# Mutating an antibody Fv against RNA polymerase subunit omega

The starting design was an antibody Fv whose heavy chain (HC) reached its target, the omega subunit of Aerococcus DNA-directed RNA polymerase, mainly through CDR-H3. All structures and binding effects here are model predictions, so experiments might show something different.

Target: MIIYPSIDRLLEKVNSKYSLCSVSAKRAHDLQVNRNPMLNEYRSPKYVGQALEEITSNDLVIDPESLR

Starting design: VH: QVQLVQSGGEVKKPGASVKVSCKASGYTSSGSYVSWVRQAPGQGLEWMGWINSADDETNYEQKFQGRVTMTTDTSTGTAYMELRSLTSDDTAVYYCARIQLIFHDDGLADTMGVWGQGTTVTVSS VL: DIQLTQSPDSLAVSLGERATINCKSSQSLLDEEEGRYNLAWYQQKPGQPPKLLIYWASILHSGVPDRFSGSGSGTDFTLTISSLQAEDVAVYYCQQNLQDPVTFGGGTKVDIK

Predicted starting complex, target first:
Amino acid sequence: MIIYPSIDRLLEKVNSKYSLCSVSAKRAHDLQVNRNPMLNEYRSPKYVGQALEEITSNDLVIDPESLR
Amino acid sequence: QVQLVQSGGEVKKPGASVKVSCKASGYTSSGSYVSWVRQAPGQGLEWMGWINSADDETNYEQKFQGRVTMTTDTSTGTAYMELRSLTSDDTAVYYCARIQLIFHDDGLADTMGVWGQGTTVTVSS
Amino acid sequence: DIQLTQSPDSLAVSLGERATINCKSSQSLLDEEEGRYNLAWYQQKPGQPPKLLIYWASILHSGVPDRFSGSGSGTDFTLTISSLQAEDVAVYYCQQNLQDPVTFGGGTKVDIK
């Protein structure tokens, strides 16, 4: 069962709240437009939440240089 | 922290089949795109195809059409590649590689960022 | 299908010197949607799987030493090791992921002179 990630668990993988917003927004739009999910099942009904789940699964990663 | 662990090496006779497994370790599931790439001794990398475990869609390289079957078992988080009608030309190391999206400069890059350790398949008479 | 041709097939470079590897594609690798060249470089040491070094032709993957750099556009791409180290002895592959089938260059073996 995929559990909706807490903000604390997401911050373990991402060291900036601003980067988390940027990546989740970009991926949410990508999911909506290109219909290219990386998980066979999502807990969240919203694309932003689904993007966060993909970060937790390590299917979506943030290049540390983009956090600058 | 993310690893792909493949099944052990195998020795096969011509005409047989081989089925290689690839299991994700850590937080990731096997529920994403998995590519299979092989490498014959002393040779380069050869892409065989991919499977998307989200919908079981596959795309095989034409050379392997009809001989390869890629599947997933979502209950175990494991991807499989089966190659049939083996010949000595199929002697190679077989790798699984998981697709990752990398976020950089407000773009998303598709990469083969995570690789399994490889499975040696030897086909000998 | 997009074919990738690497040159040279092998090269020997003295420690601390520059190594240069070329990759030419049969057609442009520009991803129109992202505005990036979908060309990656991988390092493979004996008995190990390939390791991603560079993506989008020039972006250094996290954890890769900055002596590695990538450049190029269109159909012509280059991997440079500015100061060769002993641990850089490996085979290097370019790879396009712009369209299926995914293809790799033939590889370039780098040795110490």
């Amino acid at each position: 069962m995929i559990i909706y990630p807490s903000i604390d668990r997401l911050l373990e993988k991402v060291n900036s709240k601003y980067s988390l917003c940027s990546v989740s927004a970009k991926r949410a739009h990508d999911l909506q437009v290109n219909r290219n999910p990386m998980l066979n099942e999502y807990r969240s009904p919203k694309y932003v939440g689904q993007a966060l789940e993909e970060i937790t699964s390590n299917d979506l990663v943030i290049d540390p240089e983009s956090l600058r | 922290q993310v690893q792909l662990v493949q099944s052990g090496g195998e020795v096969k006779k011509p005409g047989a089949s081989v089925k290689v497994s690839c299991k994700a370790s850590g937080y990731t599931s096997s529920g994403s795109y998995v590519s299979w790439v092989r490498q014959a001794p002393g040779q380069g990398l050869e892409w065989m195809g991919w499977i998307n475990s989200a919908d079981d869609e596959t795309n095989y390289e034409q050379k392997f059409q009809g001989r390869v079957t890629m599947t997933t078992d979502t209950s175990t988080g494991t991807a499989y590649m089966e190659l049939r009608s083996l010949t000595s030309d199929d002697t190679a190391v077989y790798y699984c590689a998981r697709i990752q999206l990398i976020f950089h400069d407000d773009g998303l890059a598709d990469t083969m960022g995570v690789w399994g350790q490889g499975t040696t398949v030897t086909v000998s008479s | 299908d997009i074919q990738l041709t690497q040159s040279p097939d092998s090269l020997a470079v003295s420690l601390g010197e520059r190594a240069t590897i070329n990759c030419k594609s049969s057609q442009s690798l520009l991803d129109e949607e992202e505005g990036r060249y979908n060309l990656a470089w991988y390092q493979q040491k004996p008995g190990q799987p390939p390791k991603l070094l560079i993506y989008w032709a020039s972006i250094l993957h996290s954890g890769v030493p900055d002596r590695f750099s990538g450049s190029g556009s269109g159909t012509d791409f280059t991997l440079t090791i500015s100061s060769l180290q002993a641990e850089d002895v490996a085979v290097y592959y370019c790879q396009q992921n712009l369209q299926d089938p995914v293809t790799f260059g033939g590889g370039t073996k780098v040795d110490i002179k």

Numbering is sequential along each chain. HC Leu101 and Phe103 made backbone hydrogen bonds along target Asp59, Val61 and Asp63, while their side chains and HC Leu108 packed against a target helix. HC Arg98 formed a salt bridge with target Asp59, and light chain (LC) Tyr55 hydrogen-bonded to target Asp63. Each mutant was compared with the parent sequence, meaning the best design up to that point.

## 1. HC Phe103Tyr/His104Tyr

This CDR-H3 pair was predicted to leave the complex's stability about unchanged. HC Tyr103 kept the backbone bonds and the packing on target Val23, Lys26 and Ile62, though not Ser22. HC Tyr104 still lay against target Asp63 but lacked histidine's hydrogen bonds to Asp63 and Ser66.

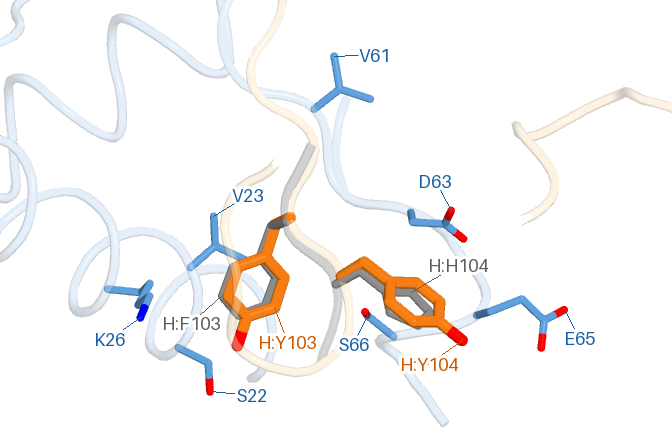
HC Phe103Tyr/His104Tyr near target Val23, Lys26 and Asp63, with old side chains gray, new ones orange and target residues blue. Throughout, dashed lines are the polar contacts of just the one model drawn; the text goes by what most predictions agree on, which may be fewer bonds.

## 2. HC Ser30His/Asp106Asn

No real change in stability was predicted. HC His30, in CDR-H1, only grazed target Asn40, where serine had made no lasting contact. HC position 106 stayed at the fringe of target Lys26, probably too loosely engaged for its charge to matter.

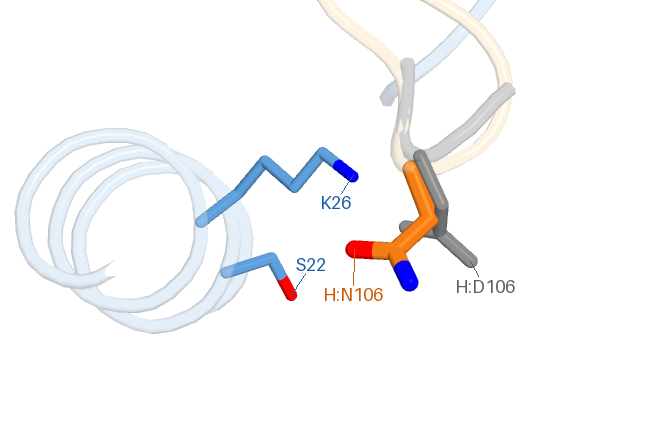
HC Asp106Asn beside target Ser22 and Lys26.

## 3. HC Phe103Ile/Leu108Tyr

These replacements were predicted to destabilize the complex severely, and the mutant could not be placed reliably. Both original side chains had packed against the target helix around Lys26. Swapping a flat ring for a branched chain, and a leucine for a larger ring, may have spoiled that fit.

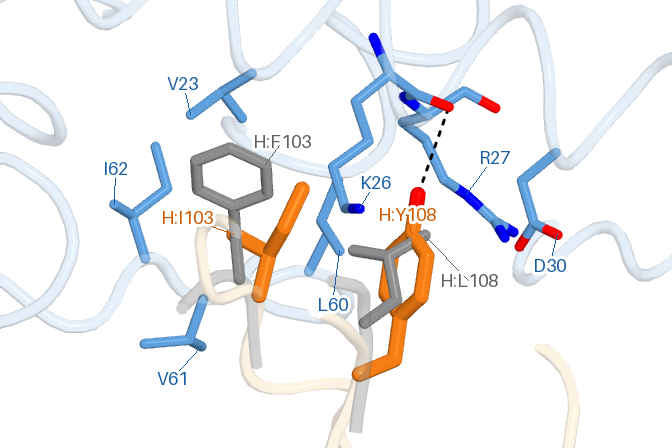
HC Phe103Ile/Leu108Tyr with target Val23, Lys26, Arg27 and Asp30.

## 4. HC Ser30His/Asn52Arg/His104Tyr

Predicted stability stayed close to the parent's. HC His30 found no lasting partner, and HC Arg52 in CDR-H2 only brushed target Pro37, as asparagine had. HC Tyr104 traded hydrogen bonds for packing on target Asp63 and Glu65.

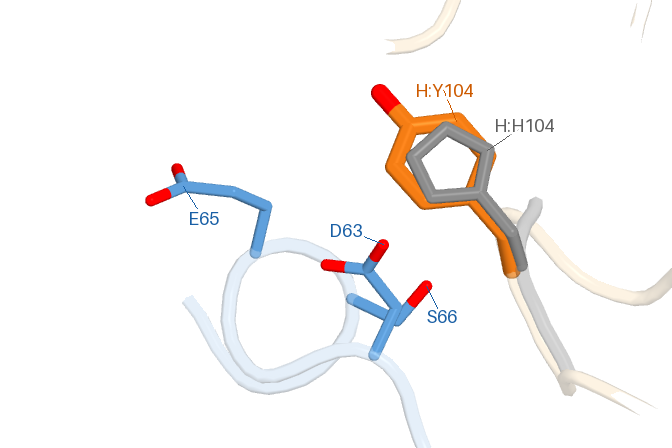
HC His104Tyr beside target Asp63, Glu65 and Ser66.

## 5. HC Leu101Asn/LC Tyr55His

Strong destabilization was predicted, with no dependable binding pose. HC Leu101 had sat among target Arg27, Met38 and Leu60, a largely greasy site that would suit a polar amide poorly. The shorter histidine may also have missed the bond from LC framework Tyr55 to target Asp63.

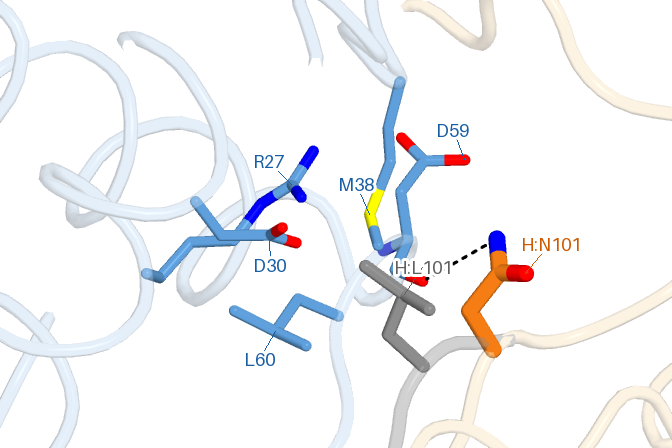
HC Leu101Asn among target Arg27, Met38 and Leu60.

## 6. HC Phe103Tyr/Asp106Asn/Gly107Ala

This mutant was predicted to be about as stable as the parent. HC Tyr103 kept the ring's packing and added hydrogen bonds to target Ser22 and Ser66, without evident benefit. HC positions 106 and 107 only skimmed target Lys26, before and after.

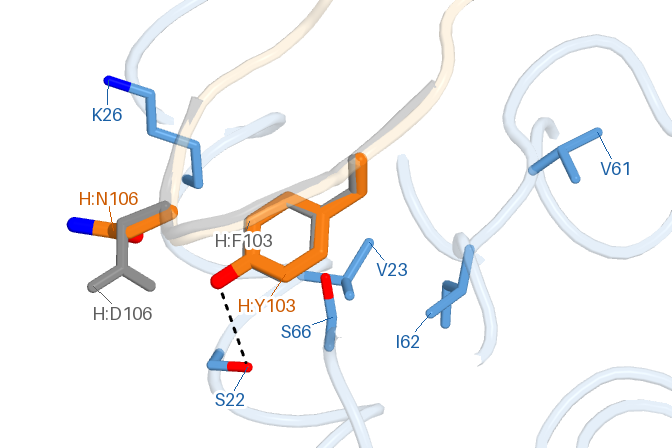
HC Phe103Tyr/Asp106Asn near target Ser22, Lys26 and Ser66.

## 7. HC Ser32Tyr/Leu101Val

The pair was predicted to destabilize the complex, and its pose was uncertain. Valine is hydrophobic but may be too short to reach target Met38 and Leu60 as leucine did. Tyrosine also added bulk where HC Ser32 had grazed target Met38 and Asp59, so either replacement could have contributed.

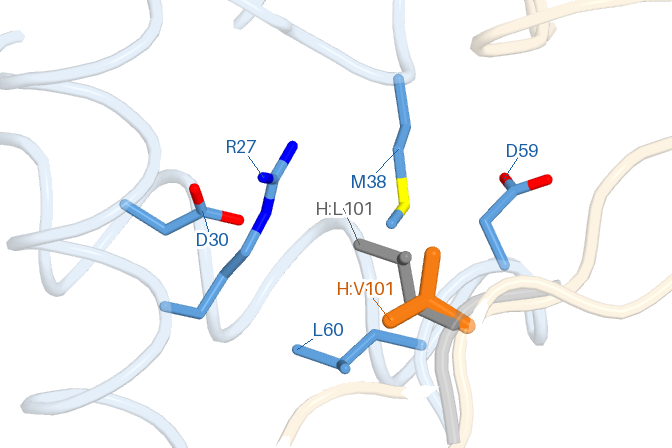
HC Leu101Val with target Arg27, Met38 and Leu60.

## 8. HC Ala54Gly/Asp106Asn

The predicted effect was neutral. With or without its methyl group, HC position 54 made only glancing contact with the target loop at Pro37, Leu39 and Asn40. HC Asn106 likewise remained peripheral.

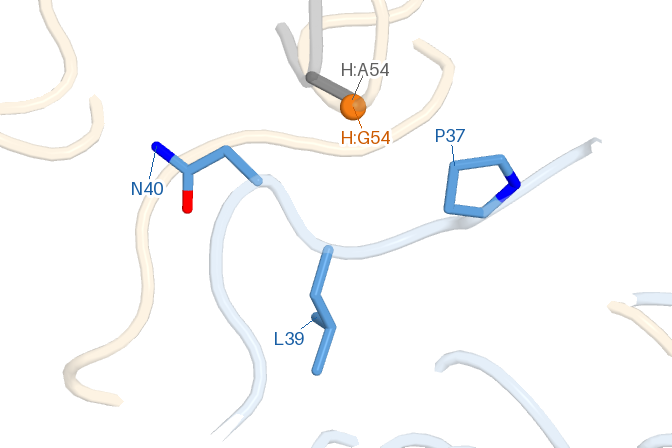
HC Ala54Gly beside target Pro37, Leu39 and Asn40.

## 9. HC Phe103Tyr/His104Tyr/Asp106Asn

Together these were predicted neither to stabilize nor to destabilize the complex appreciably. HC Tyr103 preserved the aromatic packing, and HC Asn106 gained a backbone hydrogen bond with target Lys26. HC Tyr104 again rested on target Asp63 and Glu65 without hydrogen bonding.

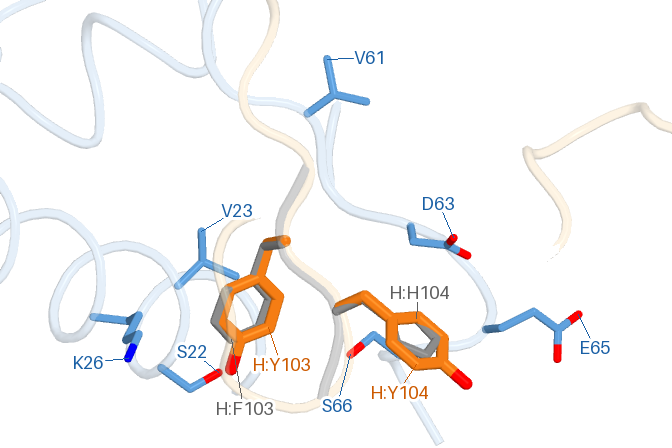
HC Phe103Tyr/His104Tyr near target Lys26, Asp63 and Glu65.

## 10. HC Leu101Asp/Ile102Met/Phe103Val

A large destabilization was predicted, and no trustworthy pose emerged. These replacements rewrote the stretch paired with the target strand, including HC Ile102, which had packed on target Val61 and Asp63. Plausibly, aspartate brought charge into leucine's hydrophobic site while valine underfilled the ring's space.

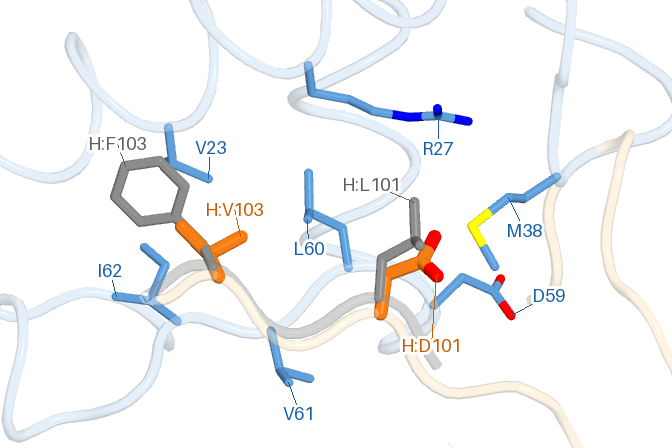
HC Leu101Asp/Phe103Val, overlaid on the parent's pose, with target Val23, Met38, Leu60 and Ile62.

## 11. HC Leu108Ala/LC Tyr55His

This combination was predicted to destabilize the complex sharply, leaving its geometry unresolved. Alanine could hardly cover target Lys26, Arg27 and Asp30 as HC Leu108 had. The LC bond to target Asp63 was also at risk, and the two effects could not be separated.

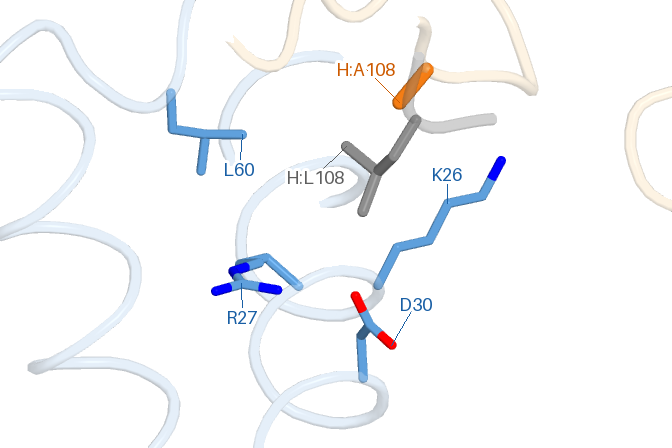
HC Leu108Ala facing target Lys26, Arg27 and Asp30.

## 12. HC Leu101Ala/Ile102Phe

Destabilization was predicted, without a reliable pose. Alanine probably left a gap beside target Met38 and Leu60, and phenylalanine may have fitted poorly where HC Ile102 had lain on target Val61 and Asp63.

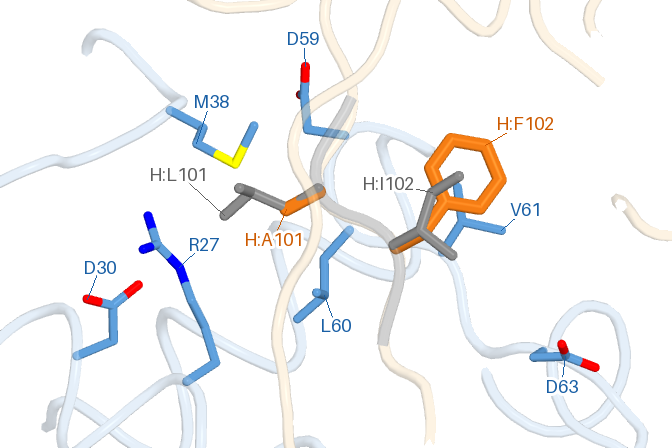
HC Leu101Ala/Ile102Phe with target Met38, Leu60, Val61 and Asp63.

## 13. HC Phe103Ile/Leu108Asp

The complex was predicted to be greatly destabilized, and the mutant had no convincing placement. Aspartate might seem to suit target Lys26 and Arg27, but it would also approach Asp30 and give up leucine's nonpolar packing. The loss of the ring at HC 103 could equally have been responsible.

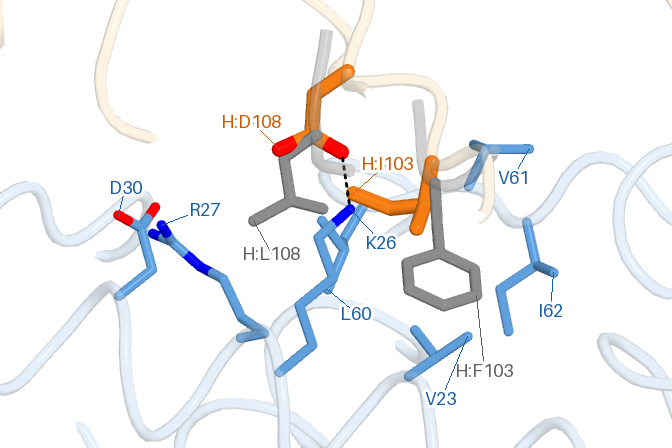
HC Phe103Ile/Leu108Asp near target Val23, Lys26, Arg27 and Asp30.

## 14. HC Ser30His/Gly31Ile/Asn52Arg

These replacements were predicted to stabilize the complex, and the mutant became the parent sequence. HC His30 now packed on target Leu39 and Ser57 and hydrogen-bonded to Asp59, while HC Arg52 packed on target Asn36. HC Ile31 lost glycine's faint contacts with the target loop.

His30 and Arg52 had brought no gain in mutant 4, so the less flexible Ile31 may have repositioned CDR-H1. That mutant also carried Tyr104, however, so the comparison was not clean.

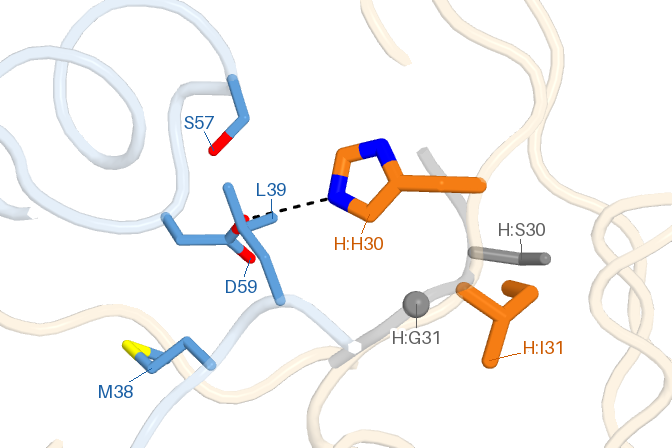
HC Ser30His/Gly31Ile near target Met38, Leu39, Ser57 and Asp59.

## 15. HC Ser32His/Asp106Asn

Further stabilization was predicted, and both replacements were carried forward. HC His32 kept the contact with target Met38 and the hydrogen bond to Asp59 that serine made in the parent, adding packing on Leu39 and Asp59. HC Ser53 and Ala54 gained contacts with the target loop, although HC His30 lost its bond to Asp59. Since HC Asn106 stayed peripheral, the histidine was the likelier contributor.

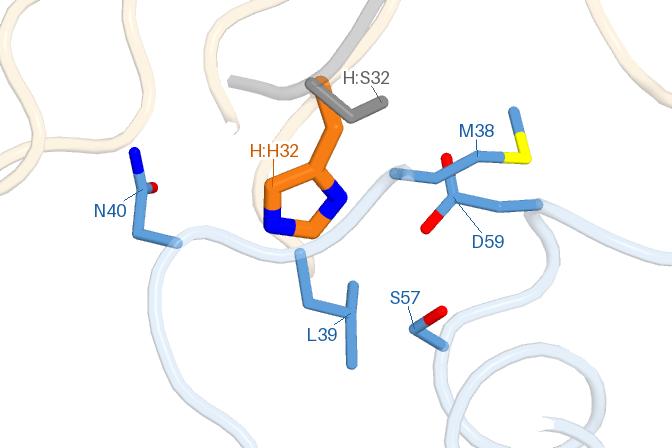
HC Ser32His beside target Met38, Leu39 and Asp59.

## 16. HC Ser53Lys/Arg98Tyr/Leu108Val

This mutant was predicted to destabilize the complex heavily and yielded no credible pose. Tyrosine could not reproduce HC Arg98's salt bridge with target Asp59, and probably disturbed its bonds to the Ser57 and Asn58 backbone. Valine shortened the side chain facing the helix, and lysine added bulk where HC Ser53 had bonded to target Asn40.

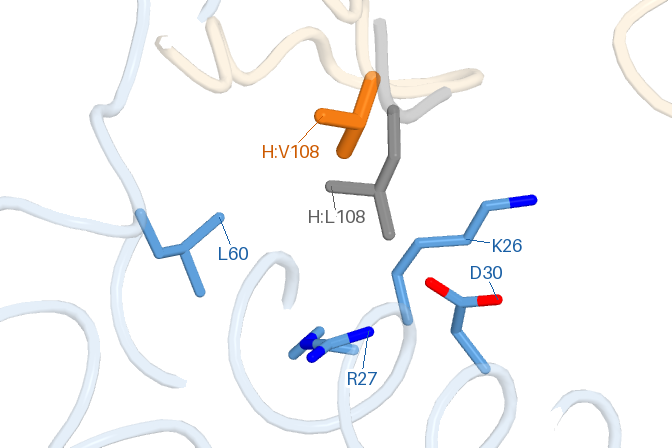
HC Leu108Val, overlaid on the parent's pose, with target Lys26, Arg27 and Asp30.

## 17. HC Phe103Tyr/His104Arg

The pair was predicted to stabilize the complex and entered the parent sequence. HC Tyr103 made the same contacts as phenylalanine. HC Arg104 turned histidine's hydrogen bond with target Asp63 into a salt bridge and also packed on Glu65. Earlier Tyr103 mutants had been neutral, which suggested that positive charge at this acidic patch supplied the gain.

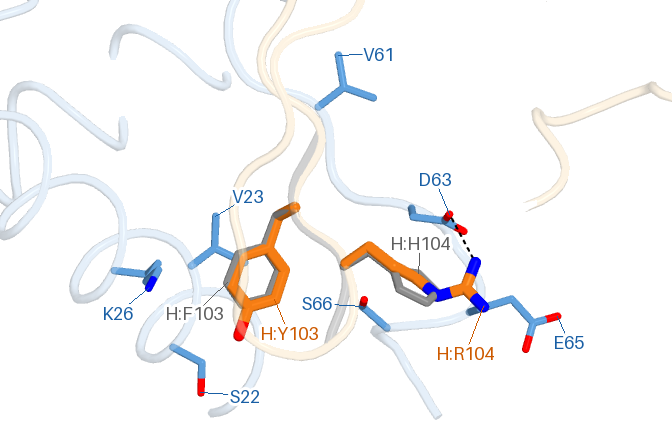
HC Phe103Tyr/His104Arg near target Lys26, Asp63 and Glu65.

## 18. HC Arg104Tyr/LC Ile59Val

Marked destabilization was predicted, so the parent was kept. HC Tyr104 packed on target Asp63 and Ser66 but had no salt bridge, and contacts with target Ser22, Asn36 and Asn40 disappeared elsewhere. LC position 59 had no lasting target contact in either form. Tyrosine had been tolerated in place of histidine, so losing arginine's charge was the likeliest explanation.

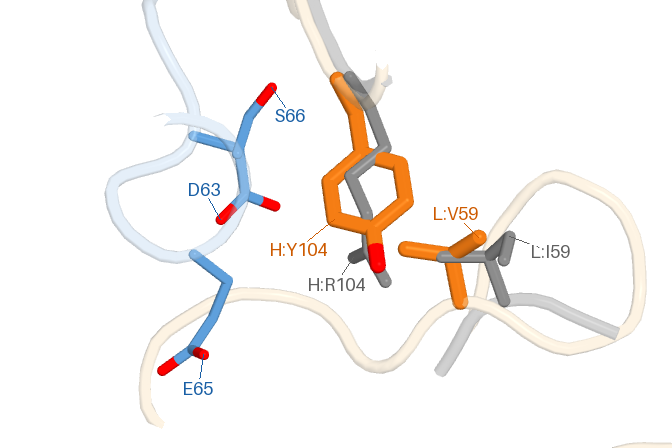
HC Arg104Tyr/LC Ile59Val, with target Asp63, Glu65 and Ser66.

## What this target wants from a binder

The best design was mutant 17, carrying HC Ser30His/Gly31Ile/Ser32His/Asn52Arg/Phe103Tyr/His104Arg/Asp106Asn. It was predicted to form a far more stable complex than the starting design, with moderate confidence in the interface.

Final design: VH: QVQLVQSGGEVKKPGASVKVSCKASGYTSHIHYVSWVRQAPGQGLEWMGWIRSADDETNYEQKFQGRVTMTTDTSTGTAYMELRSLTSDDTAVYYCARIQLIYRDNGLADTMGVWGQGTTVTVSS VL: DIQLTQSPDSLAVSLGERATINCKSSQSLLDEEEGRYNLAWYQQKPGQPPKLLIYWASILHSGVPDRFSGSGSGTDFTLTISSLQAEDVAVYYCQQNLQDPVTFGGGTKVDIK

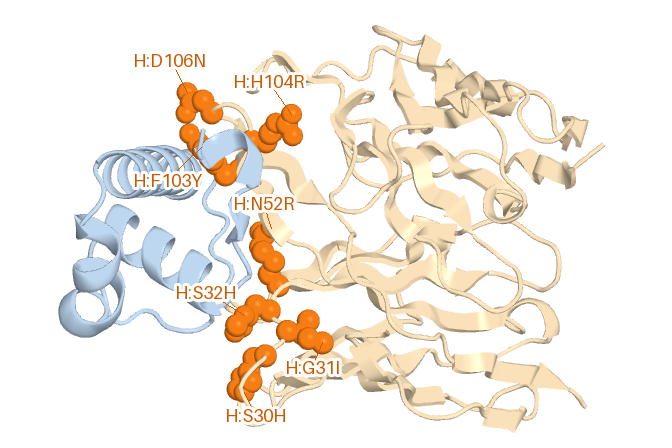
The final complex, with the target pale blue, the binder pale orange and side chains differing from the start as orange spheres.

The predictions favored a CDR-H3 paired backbone to backbone with target residues 59 to 63. Its packing relied on leucine at HC 101, phenylalanine or tyrosine at HC 103, and leucine at HC 108. Around that core, they favored arginines at HC 98 and 104 facing target Asp59 and Asp63, with LC Tyr55 also bonding to Asp63. Histidine at HC 32, alongside the other CDR-H1 and CDR-H2 replacements, suited the target loop around Met38.

The predictions argued against shrinking or charging the leucines, putting a polar residue at HC 101 or a bulky ring at HC 108, removing the ring at HC 103, or giving up those arginines. Every mutant carried several replacements, so these individual preferences remained inferences.